An arginine sits in a short, glycine-flanked loop of the bacterial RNA-binding protein KhpA, between two helical stretches. This loop and its neighbors formed the site for an antibody Fv, which was mutated in successive trials, each compared with the best design so far, the parent. Nothing was measured in the lab: all structures were predicted, and each mutation was judged by how a model rated the interface.

Target sequence: MTPPRKPTCQTPTTRNSPDPIGEWSVKELVEYIAKLLVDSPDEVSVGEGLVGRTTIIELSVAPDDLGQVIGRQGRTARALRTVLAAAAARENGKAVLEIVE

Starting Fv: VH: QVQLQQPGAELVQPGTSVRLSCKASGYRFNSYYMHWVKQRPGQGLEWIGEIAVYNDVINYNEKFKTKATLTVDKSSSTAYMQLSSLTSEDSAVYYCTRDDLYTGGLEYWGQGTLVTVSA VL: DIQMTQSPASLSASVGETVTITCRASGNIGDRLAWYQQKQGKSPQLLVYNADNLADGVPSRFSGSESGTQYSLKINSLQPEDFGSYYCQHLGDDSYTFGSGTKLELK

Numbering runs sequentially along each chain, not by an antibody scheme, and binder residues carry the prefix VH or VL.

In the starting model the arginine, target R72, formed a salt bridge with VH E50 and lay against VH Y33. The backbone of CDR-L3 hydrogen-bonded to target R72 and Q73. Along the preceding helical stretch, VH R28 and S31 met target P63 and D64, VH Y54 covered target G67 and Q68, and VH L101 and Y102 rested against target I70.

The first trial, VH Y102R in CDR-H3, was predicted to bind worse. The tyrosine had leaned on target I70, whereas the arginine variant could not be placed reliably on the target. A flexible, charged side chain is probably a poor substitute for a ring beside an isoleucine, particularly with target R81 nearby.

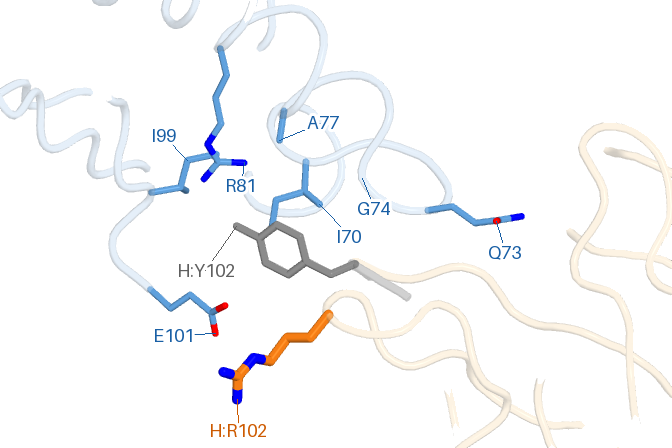
VH Y102R laid onto the parent's pose near target I70, A77 and R81, with the old side chain gray, the new one orange and target residues blue. Each close-up shows one of several predicted models, with close polar atoms joined by dashes; a bond that most other predictions lack is treated as absent in the text.

With VH S31N in CDR-H1, predicted affinity increased greatly. The serine had hydrogen-bonded to the backbone of target P63 and D64. The asparagine bonded to the backbone of P63, L66 and G67 and fitted against D64, L66 and G67, while neighboring VH N30 picked up the D64 backbone. An amide reaches farther than a hydroxyl and offers separate donor and acceptor groups, which seems to suit this exposed main chain. The gain came even though VH Y33 lost its hydrogen bond to target R72 and VH L101 lost contacts with target G67 and G74. This design became the parent.

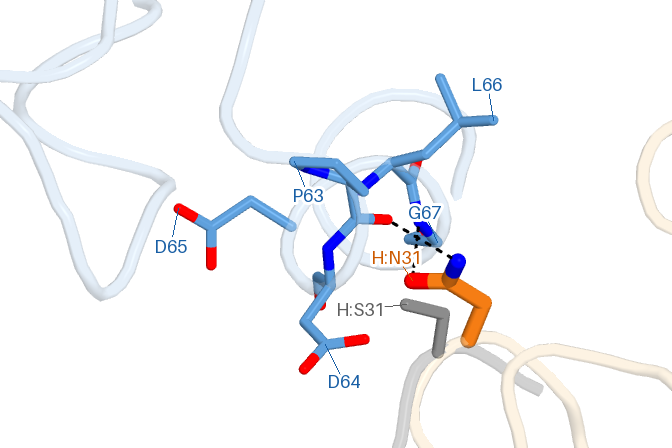
VH S31N beside target residues P63 through G67.

VL L91G in CDR-L3 was disfavored by the calculation. In this parent the leucine only grazed target Q73, and the glycine made a backbone hydrogen bond to it, so the contacts do not explain the decline. The leucine may help support the loop, which glycine would leave more flexible.

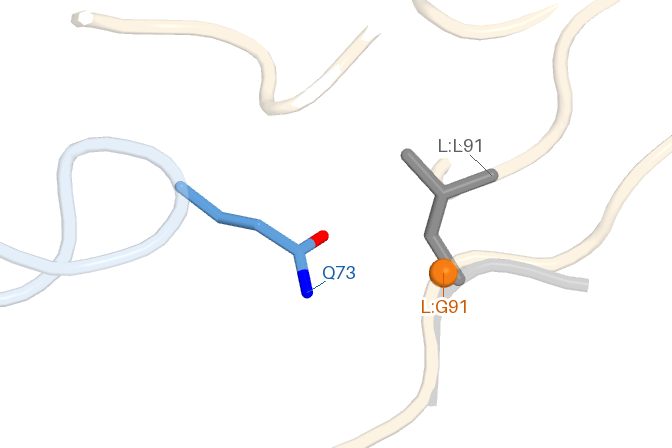
VL L91G next to target Q73.

The charge reversal VL D93K was expected to give a stronger binder. Aspartate and lysine both hydrogen-bonded to target R72 through their backbone, and the new interaction lay elsewhere, in a hydrogen bond from VL R32 to target Q73. Charge alone would have argued against a lysine near target R72 and R75. However, the aspartate's starting salt bridge to R75 was already absent in the parent, so there may have been little to lose, and the benefit may have been indirect. The lysine was carried forward.

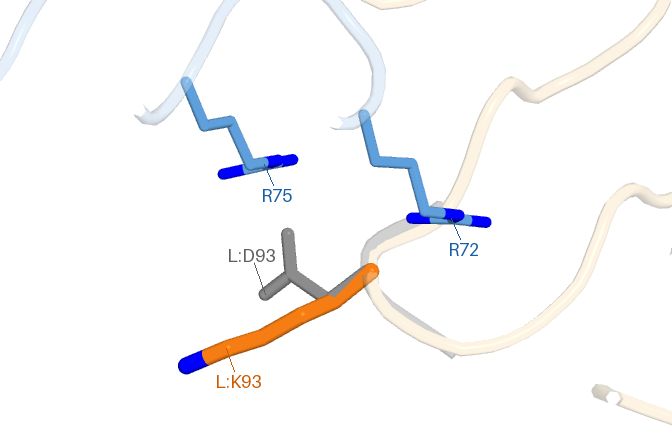
VL D93K with target R72 and R75.

Removing a hydroxyl with VH Y54F in CDR-H2 decreased predicted affinity. Phenylalanine covered target G67 and Q68 just as tyrosine had. Meanwhile VH L101 gained backbone hydrogen bonds to target Q73 and G74 and lost contact with L66. The ring alone was apparently not enough, although the hydroxyl had no clear partner in this parent to explain why.

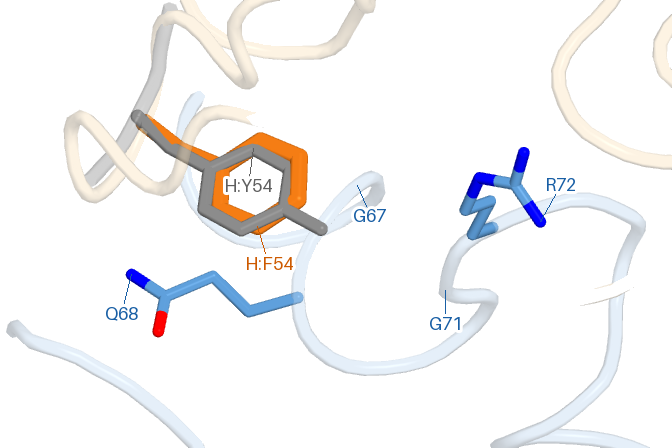
VH Y54F near target G67, Q68, G71 and R72.

VH V57N left predicted binding about the same. Neither valine nor asparagine made steady contact with the target, so this part of CDR-H2 presumably had little influence on the interface. The parent kept its valine.

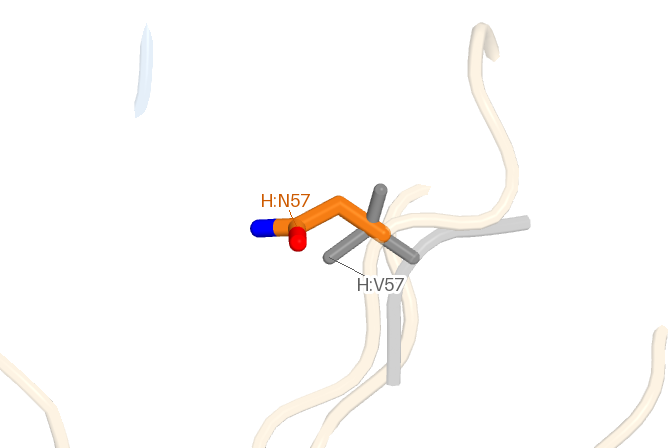
VH V57N, with no target residue close enough to be drawn.

The pair VH N30S/L101F was much less likely to bind, by the model. VH N30 had touched target D64 and bonded to its backbone, and VH L101 had nestled against target L66 and I70. With both replaced, no dependable binding geometry emerged. Serine may be too short for the first job, or phenylalanine too bulky for the second, but the trial could not separate the two.

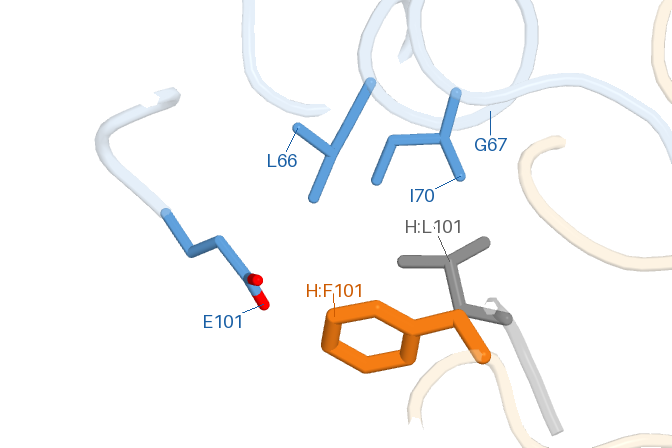
VH L101F laid onto the parent's pose near target L66, G67 and I70.

Next came VH Y102E, which was predicted to bind worse. The glutamate kept the tyrosine's contact with target I70 and its backbone hydrogen bond to G74, and it added a salt bridge to target R81. An exposed ion pair competes with water and often yields little, and this one probably could not repay the loss of a broad ring against I70. With both charges now disfavored here, the tyrosine's nonpolar surface looked like the useful feature.

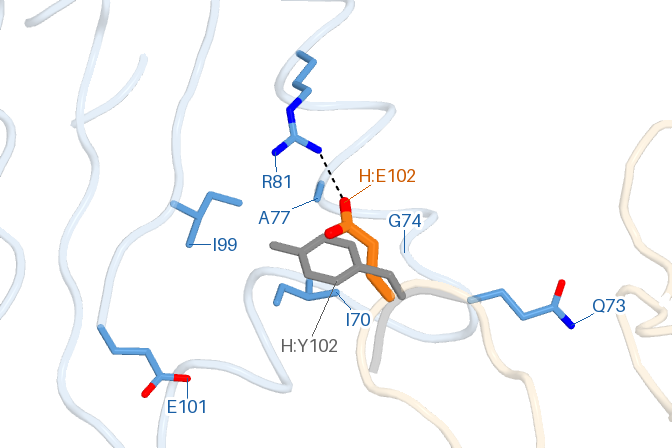
VH Y102E among target I70, G74, A77 and R81.

For VL L91M/D94S, predicted affinity fell sharply. The methionine made a backbone hydrogen bond to target Q73, which the leucine had only brushed, and position 94 stayed at the fringe of target R72 as either residue. Elsewhere, VH Y102 lost its backbone bond to target G74. These small shifts hardly account for so large a drop. A change in loop shape or the loss of negative charge near a basic patch could have contributed, but neither mutation was tested alone.

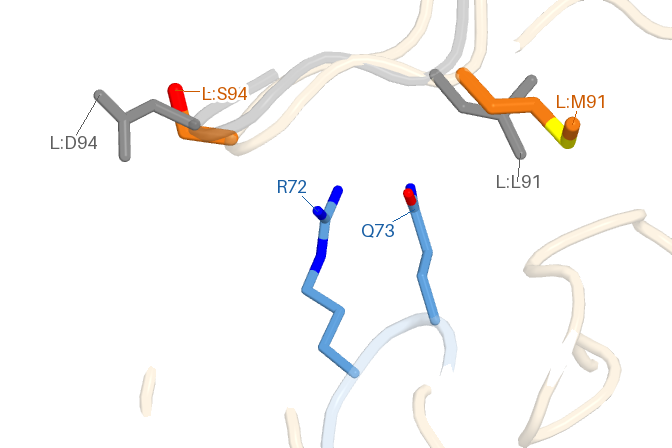
VL L91M/D94S beside target R72 and Q73.

VH Y54N was expected to be a far weaker binder. Where tyrosine had covered target G67 and Q68, asparagine made only glancing contact with Q68. CDR-H1 loosened too: VH N30 let go of target D64, and VH N31 lost its bond to the L66 backbone, although VH L101 gained a backbone bond to target G74. Glycine leaves a flat patch on a helix that an aromatic ring can cover well. Read alongside the phenylalanine variant, this suggested that the ring did much of the work and that the full tyrosine did it best.

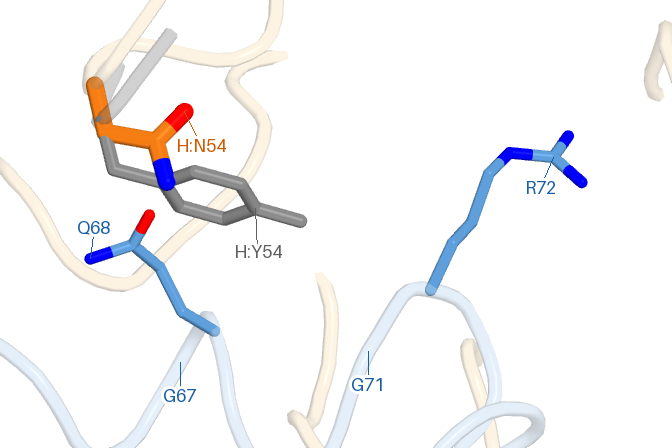
VH Y54N near target G67, Q68, G71 and R72.

The calculation strongly disfavored VH E50Q. Glutamate had lain against target R72 and formed a salt bridge with it, and with glutamine the model no longer settled on a credible complex. Because the two side chains are nearly identical in size and shape, the negative charge was most likely what mattered.

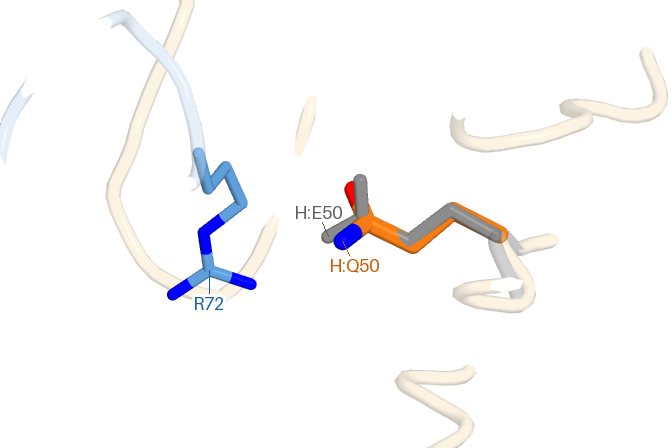
VH E50Q facing target R72.

VH E50D/A52F was predicted to bind better. The shorter aspartate gave up some close contact with target R72 but preserved the salt bridge, consistent with a need for charge at this position. VH A52 had made no steady contact, whereas phenylalanine reached target G67 and Q68. VH Y54 left G67 and engaged target D39, resting against it and hydrogen-bonding to both its side chain and its backbone, while VH N30 lost its hold on target D64. Plausibly the new ring took over the glycine patch and freed the tyrosine to extend the interface, though neither mutation can be credited separately. Both passed into the new parent.

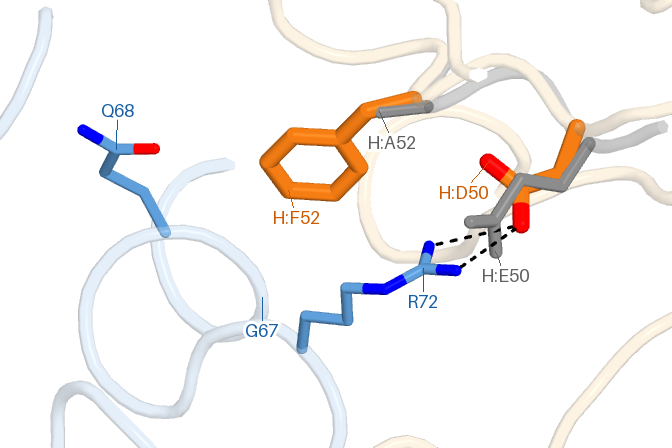
VH E50D/A52F with target G67, Q68 and R72.

Combining VH Y102E with VL R32K, written VH Y102E/VL R32K, lowered predicted affinity. The glutamate still touched target I70. In CDR-L1, the arginine's hydrogen bond to target Q73 disappeared, and the lysine sat near the like charge of target R78. Either change could have been costly, and VH Y102E had already been disfavored in an earlier parent.

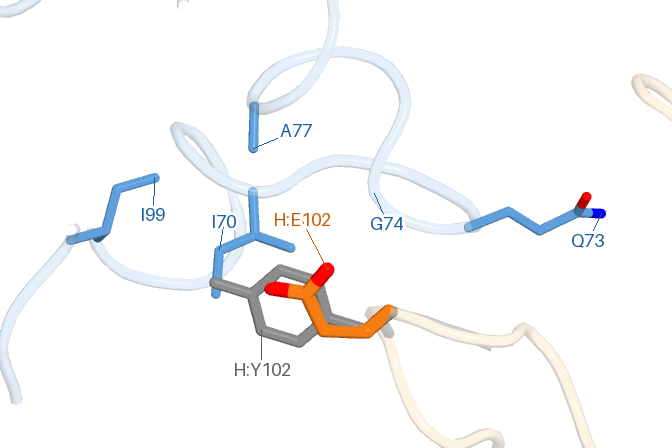
VH Y102E, one of the two mutations, near target I70, Q73, G74, A77 and I99.

On its own in this parent, VH Y102E was again less likely to bind, by the model. Contact with target I70 remained and VH L101 gained contact with target G71, but no salt bridge to R81 appeared this time. The glutamate was therefore enough to cause a predicted decline, which left the effect of VL R32K unresolved.

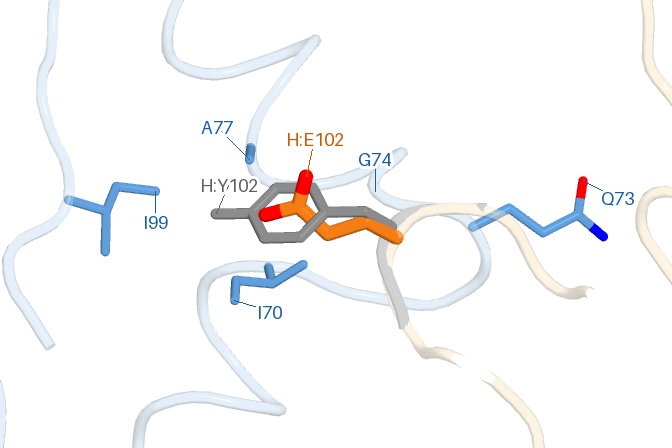
VH Y102E alone, near target I70, Q73, G74, A77 and I99.

VH L101S/VL S95Y was predicted to bind far worse. The leucine had fitted against target G67 and I70 while its backbone bonded to Q73 and G74, and VL S95 had only skimmed target R72. The variant yielded no trustworthy placement on the target. Serine would remove a central hydrophobic contact, and tyrosine might crowd the space around R72, so either or both could be responsible.

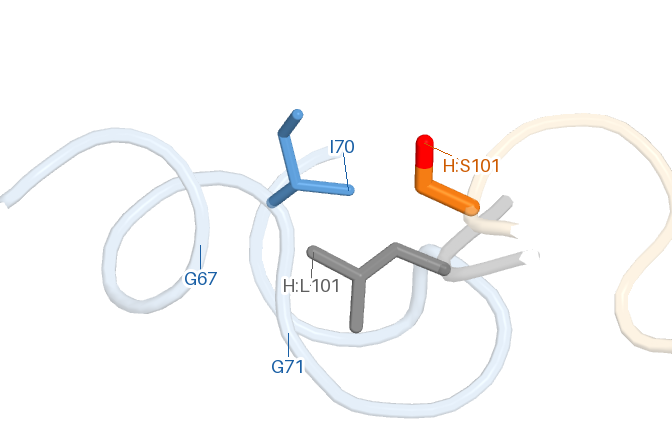
VH L101S laid onto the parent's pose near target G67, I70 and G71.

The best design overall carried VH S31N/E50D/A52F and VL D93K. It had a confidently modelled interface and was predicted to bind far better than the starting Fv.

Final Fv: VH: QVQLQQPGAELVQPGTSVRLSCKASGYRFNNYYMHWVKQRPGQGLEWIGDIFVYNDVINYNEKFKTKATLTVDKSSSTAYMQLSSLTSEDSAVYYCTRDDLYTGGLEYWGQGTLVTVSA VL: DIQMTQSPASLSASVGETVTITCRASGNIGDRLAWYQQKQGKSPQLLVYNADNLADGVPSRFSGSESGTQYSLKINSLQPEDFGSYYCQHLGKDSYTFGSGTKLELK

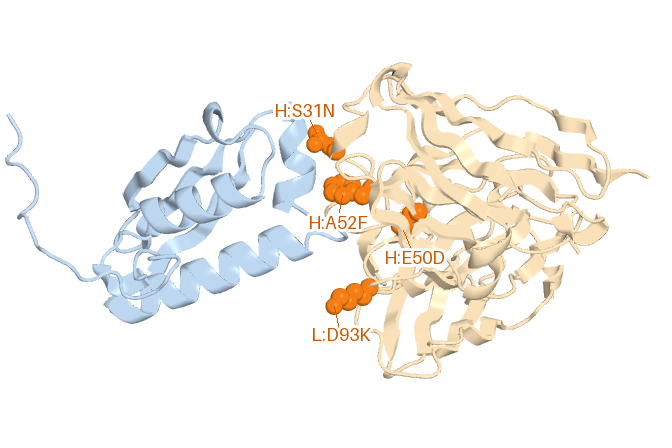
The whole final complex, with the target pale blue, the binder pale orange and side chains that differ from the start as orange spheres.

Against this target, the predictions favor an acid at VH 50 to pair with target R72, with VH Y33 lying alongside the arginine. They favor asparagine at VH 31 for the exposed backbone of target P63, L66 and G67, next to the salt bridge from VH R28 to target D64. Target G67 and Q68 suit aromatic cover, supplied in the final model by VH F52, with VH Y54 touching Q68 and hydrogen-bonding to target D39 and D65. Target I70 suits the nonpolar surfaces of VH L101 and Y102, although the leucine was only ever replaced alongside another mutation. On the light chain, the backbone of VL G92 and K93, together with VL R32, holds target R72 and Q73, and lysine was preferred to aspartate at VL 93.

The predictions argue against neutralizing VH 50, putting either charge at VH 102, removing the ring or hydroxyl of VH Y54, or replacing VL L91 with glycine. They also caution against trusting an added hydrogen bond or salt bridge by itself, since several variants gained one and were still expected to bind worse.